Side-chain choices in a minibinder for a bacterial response regulatory domain

The starting design is a helical minibinder of 69 residues, modelled with its first and third helices against a bacterial response regulatory domain-containing protein. Every structure and outcome here comes from computation rather than measurement.

Target sequence: MAKKIMVVDDDPDIVEYLVSIFKERGYATCSASGGEAAMEIMEREKPDLLTLDLEMPDEWGPRFYRKFSQKPEFKDLPVVVISGLAGIHLAIRKAIATVNKPFEPTQVLSIVEGAIGAP

Starting binder sequence: SAQEEAEYEDYERVFNAHEDELVGFYEQHKAATSKGAKRRVIAAFRKRFSKEIKYPAVKQLLVRLVASN

The binder gathers Phe15, Leu22, Val23 and Tyr26 from helix 1, and Leu65 from helix 3, around the target's loop residue Trp60. Nearby, binder Glu19 forms salt bridges with Arg63 and Arg66 on a target helix. The early turns of helix 1 meet target Leu90, Ala91 and Arg93, while binder Leu61 rests on target Ile88, Leu90 and Ala91. Each design below makes one edit to the template, meaning the best design so far, and is compared with it.

The L65F edit is predicted to compromise affinity for the target. In helix 3, binder Leu65 lies against target Trp60 and Pro62 and hydrogen-bonds to Trp60 through its backbone. The phenylalanine design cannot be placed reliably, so crowding by the larger ring is only a possible explanation. Leucine stays.

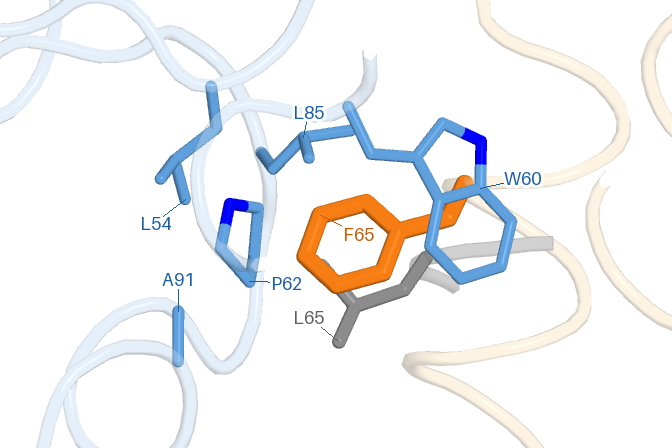
L65F near target Trp60, Pro62 and Leu85, with the old side chain gray, the new one orange and target residues blue. Here and below, any dashes link polar atoms that lie close in one sampled model; the description keeps to bonds found in a majority of the models.

The binder bearing Y8E is expected to stick to the target far worse than the template. Binder Tyr8, in helix 1, leans on target Arg93. Glutamate might seem a natural partner for arginine, but no dependable binding arrangement emerges, suggesting that its charge cannot replace the ring's broad surface.

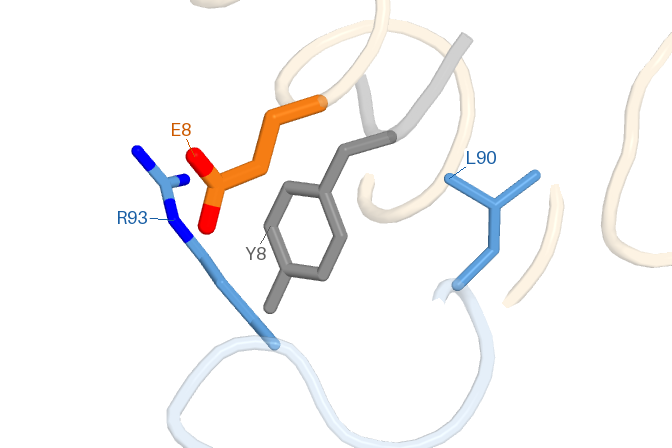
Y8E laid onto the earlier design's pose, beside target Leu90 and Arg93.

Taken on its own, Y8K appears to strongly disfavor predicted binding. Again the model cannot settle where the binder sits. Lysine could repel target Arg93, but since both charges fare badly, lost packing is the simpler inference. The template keeps Tyr8.

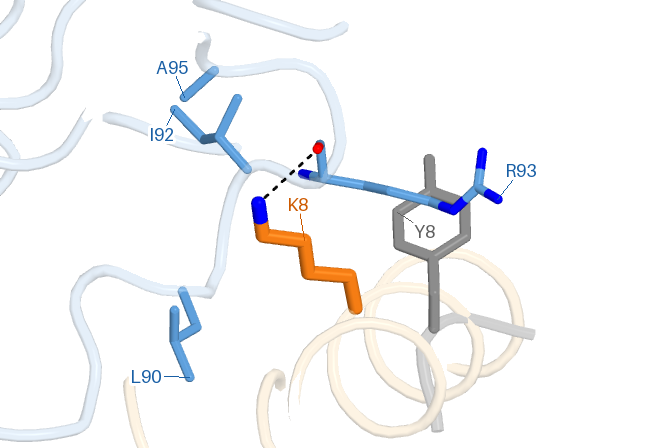
Y8K with target Leu90, Ile92, Arg93 and Ala95.

Swapping in R64E is predicted to make a stronger binder. In helix 3, Arg64 hydrogen-bonds to the backbone of target Ala86, whereas Glu64 rests against target Leu85. Elsewhere, binder Tyr8 gains contact with target His89, binder Leu61 reaches target Gly87, and binder Asp20 forms a salt bridge with target Arg63. The benefit may therefore come from a small resettling of the whole interface. This design becomes the template.

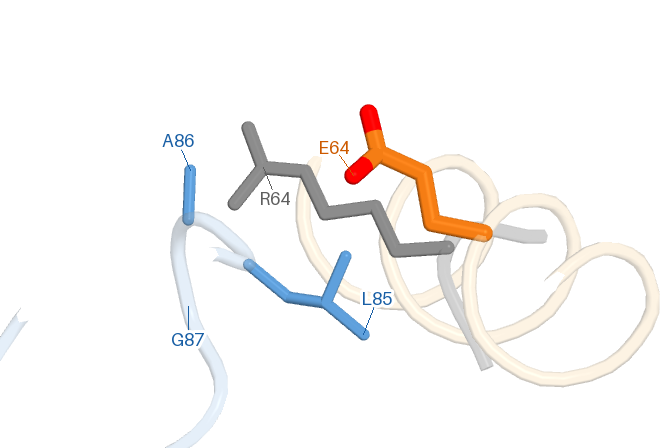
R64E beside target Leu85, Ala86 and Gly87.

The F15L edit boosts computed affinity for the target. Binder Phe15, in helix 1, touches target Trp60, Pro62 and Arg66, and leucine keeps Trp60 and Arg66 while giving up Pro62. The contacts alone do not explain the gain, though a smaller hydrophobic side chain may fit more comfortably. F15L is carried forward with R64E.

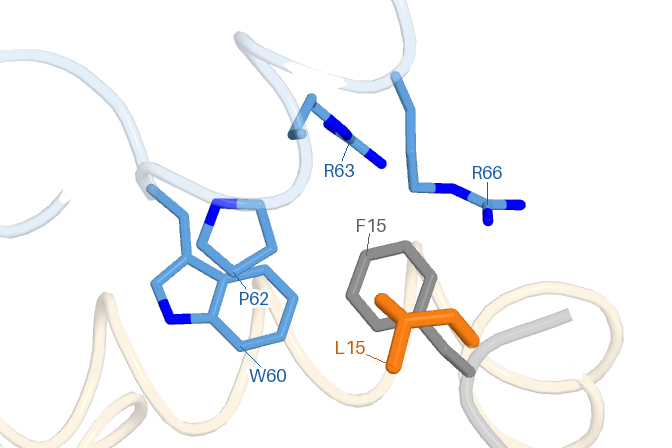
F15L among target Trp60, Pro62, Arg63 and Arg66.

The binder bearing E9D is predicted to hold the target better than the template. Glu9 in helix 1 only grazes target Arg93, but the shorter aspartate forms a salt bridge with it. Binder Glu12 also switches its salt bridge from target Arg66 to Arg93, so concentrating acidic groups around that arginine plausibly helps. E9D joins the template.

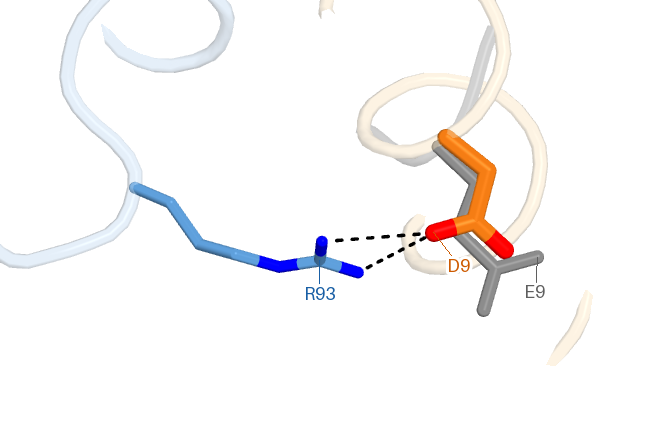
E9D next to target Arg93.

By itself, Y8M appears binding-neutral in the model. Binder Tyr8 now lies against target His89, Leu90 and Arg93, and methionine retains the latter two. Binder Glu4 gains a hydrogen bond to target His89, while binder Tyr11 loses target Leu90. A sizeable uncharged side chain seems sufficient even without a ring. A tie leaves the template unchanged.

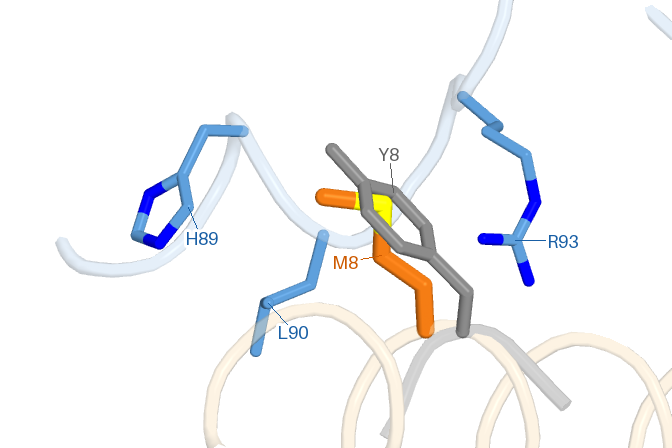
Y8M with target His89, Leu90 and Arg93.

Swapping in L65T is expected to leave a weaker binder. Threonine still contacts target Trp60 and Pro62 and has a hydrogen bond to Trp60, but it loses leucine's contact with target Leu85. Together with L65F, this suggests a site suited to leucine's size and nonpolar shape, and leucine is retained.

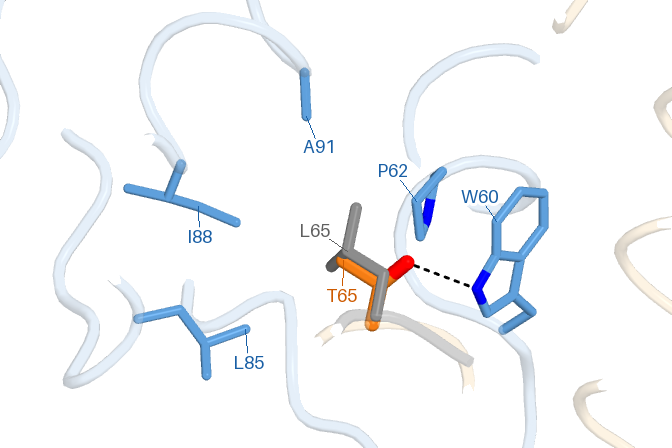
L65T among target Trp60, Pro62, Leu85 and Ile88.

The A57M edit spares predicted affinity for the target. Ala57 in binder helix 3 scarcely reaches target Leu90, while methionine lies against both Gly87 and Leu90 of the target. The added contact brings no evident benefit, so alanine stays.

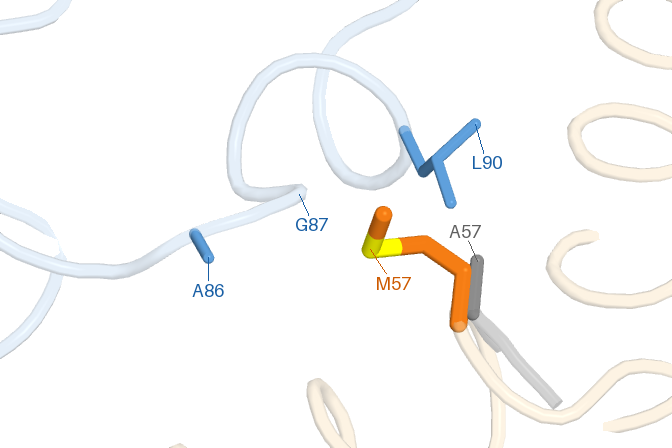
A57M near target Ala86, Gly87 and Leu90.

The binder bearing K30Y is modelled as sticking less well than the template. Lys30 in helix 1 donates a hydrogen bond to the backbone of target Pro57, which tyrosine merely brushes. A flexible chain ending in an amine probably reaches that carbonyl more easily than a rigid ring can. The edit is dropped.

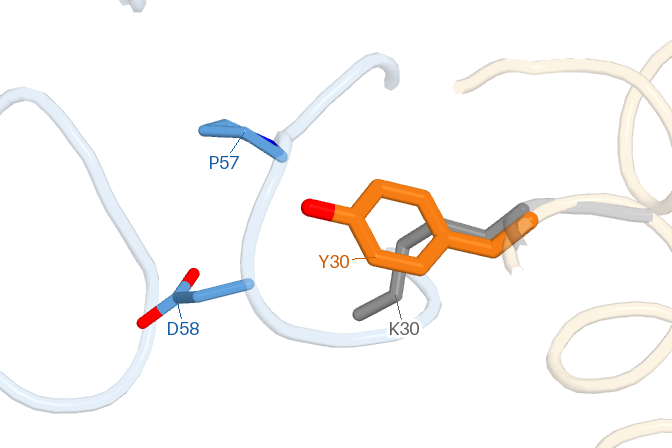
K30Y beside target Pro57 and Asp58.

Taken alone, Y26W appears neutral for computed binding. Binder Tyr26 contacts target Glu59 and Trp60 and hydrogen-bonds to the backbone of target Met56. Tryptophan trades that bond for contact with target Pro57, and binder Leu65 loses target Leu85. Gains and losses may cancel, and the template keeps tyrosine.

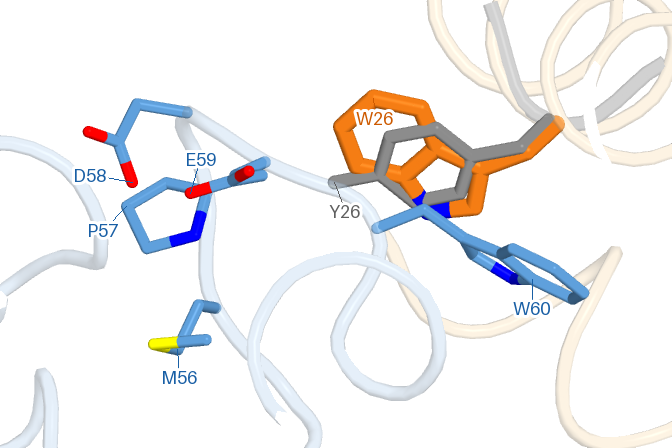
Y26W along the target stretch from Met56 to Trp60.

Swapping in V58F is predicted to give a far weaker binder. Val58 in helix 3 hardly meets target Leu90, and phenylalanine settles against it. However, binder Glu7 and Tyr11 both lose that leucine, and binder Tyr8 loses target His89. New contacts from binder Tyr11 to the target's Ala91 backbone and from binder Asn16 to target Arg66 evidently do not compensate. The ring seems to win its place by displacing helix 1, and valine stays.

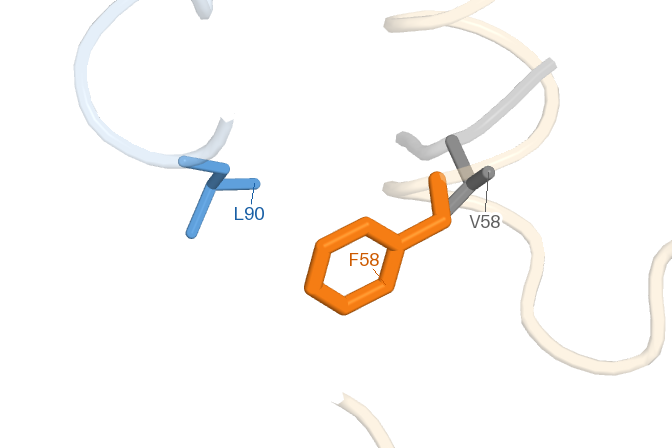
V58F next to target Leu90.

The L15D edit severely compromises modelled affinity and is set aside. Binder Leu15 lies against target Trp60 and Arg66, while the aspartate design has no trustworthy placement. Despite the nearby arginine, burying a charge beside the tryptophan is probably costly.

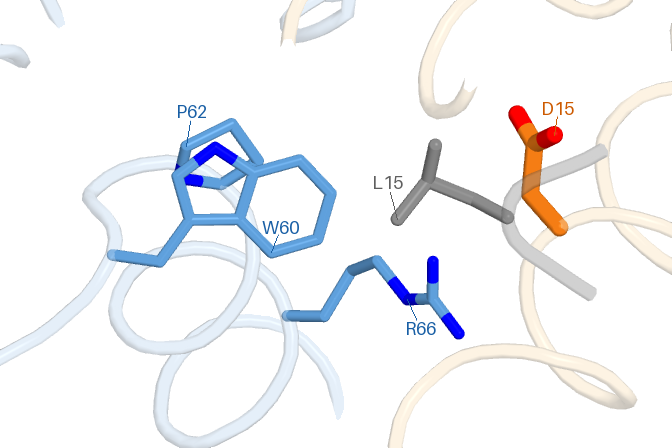
L15D with target Trp60, Pro62 and Arg66.

The binder bearing A57V is expected to stick as well as the template. Valine makes fuller contact with target Leu90 than alanine does, but binder Leu61 loses its own contact there. As with methionine, extra bulk offers no net gain and is not adopted.

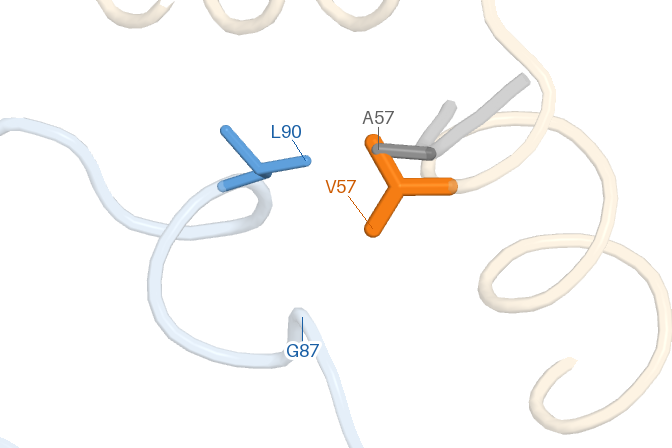
A57V near target Gly87 and Leu90.

On its own, D20N appears to leave predicted binding about the same. Asp20 in binder helix 1 forms a salt bridge with target Arg63, which neutral asparagine only skims. This bridge seems dispensable, perhaps because binder Glu19 already pairs with the same arginine. The template retains aspartate.

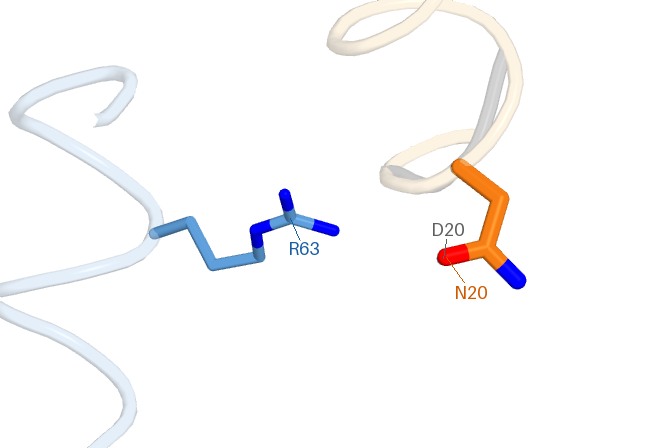
D20N beside target Arg63.

Swapping in Y8F is predicted to leave an equally good binder. Phenylalanine keeps tyrosine's contacts with target His89, Leu90 and Arg93, and binder Glu4 picks up a hydrogen bond to His89. The hydroxyl seems unnecessary, which fits the tolerance for methionine here. Tyrosine remains in the template.

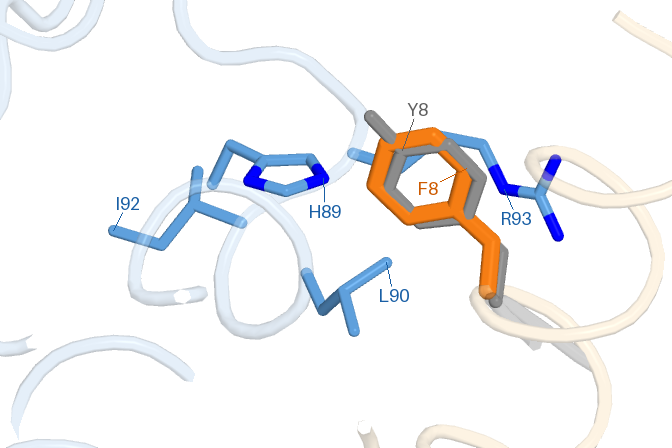
Y8F with target His89, Leu90, Ile92 and Arg93.

The E64D edit spares computed affinity for the target. Both acids rest against target Leu85, so side-chain length seems to matter little between them. The earlier gain at this position could reflect either adding an acid or removing arginine. Glutamate stays.

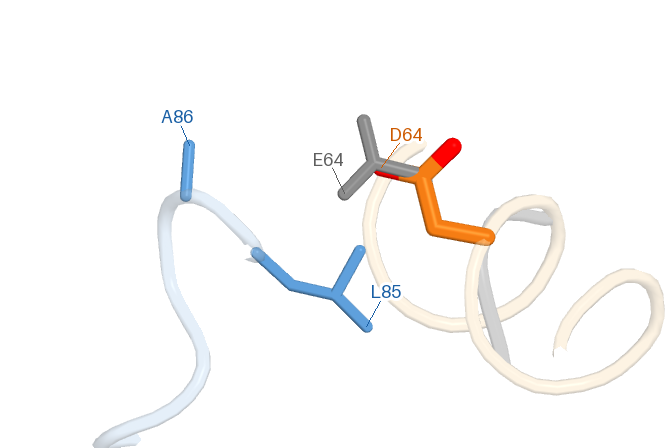
E64D beside target Leu85 and Ala86.

The binder bearing L15F is expected to stick to the target worse than the template. Restoring phenylalanine keeps target Trp60 and Arg66 and regains Pro62. Elsewhere, binder Tyr26 loses target Glu59, binder Leu62 loses target Trp60, and binder Ser68 loses target Glu55. The larger ring may prop the neighboring surfaces apart, which would also account for the earlier benefit of F15L. Leucine is kept.

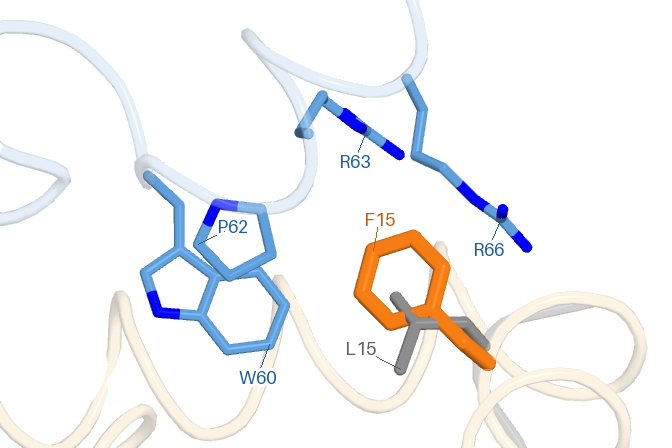
L15F among target Trp60, Pro62, Arg63 and Arg66.

Taken on its own, Y26E appears to strongly disfavor modelled binding. Glutamate still touches target Trp60, but gives up tyrosine's hydrogen bond to the target's Met56 backbone and its contact with target Glu59. A new hydrogen bond from binder Glu64 to the backbone of target Ala86 does not make up the difference. Since tryptophan is tolerated without the Met56 bond, the likelier causes are the missing aromatic surface and a negative charge beside an acidic loop. The edit is dropped.

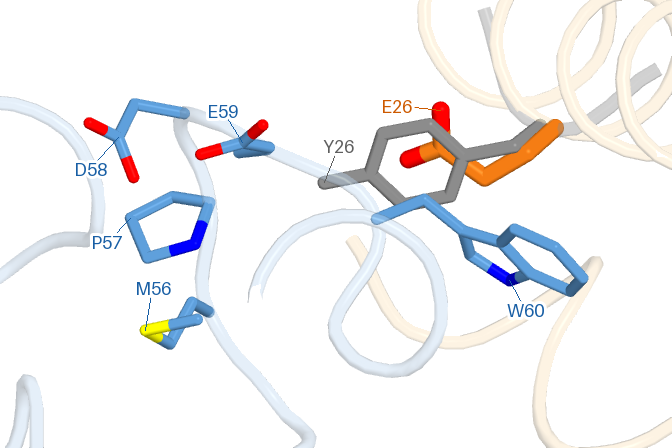
Y26E along the target stretch from Met56 to Trp60.

The best design overall is E9D/F15L/R64E. It is predicted to bind far better than the starting design, and its interface is modelled with confidence.

Final binder sequence: SAQEEAEYDDYERVLNAHEDELVGFYEQHKAATSKGAKRRVIAAFRKRFSKEIKYPAVKQLLVELVASN

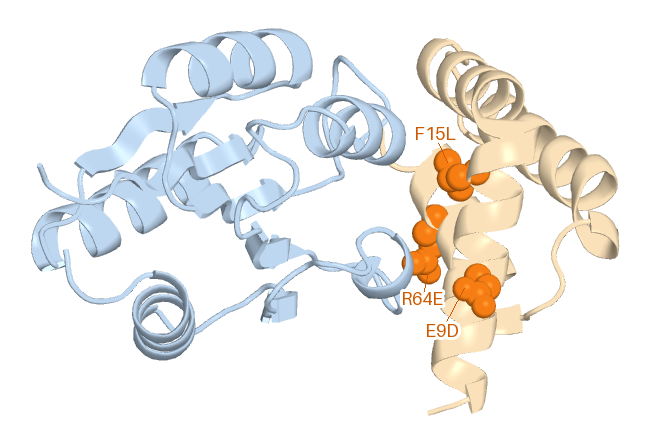
The whole final complex, with the target pale blue, the binder pale orange and the E9D/F15L/R64E side chains as orange spheres.

The predictions favor a binder that surrounds target Trp60 with well-fitted hydrophobic side chains, supplied here by binder Leu15, Leu22, Val23, Tyr26, Leu62 and Leu65. Leucine is the best of the residues tried at positions 15 and 65, and position 26 does well with either tyrosine or tryptophan. At the second patch, around target His89, Leu90 and Arg93, binder position 8 calls for a large uncharged side chain such as tyrosine, phenylalanine or methionine.

Around these patches, the predictions favor aspartate at binder position 9 to pair with target Arg93, lysine at 30 to reach the backbone of target Pro57, and either acid at 64. Binder positions 20 and 57 accept the edits tried with little effect. The models argue against a charge at position 8, an acid at 15 or 26, threonine at 65, tyrosine at 30, and phenylalanine at 15, 58 or 65, even where the bigger ring adds a contact of its own.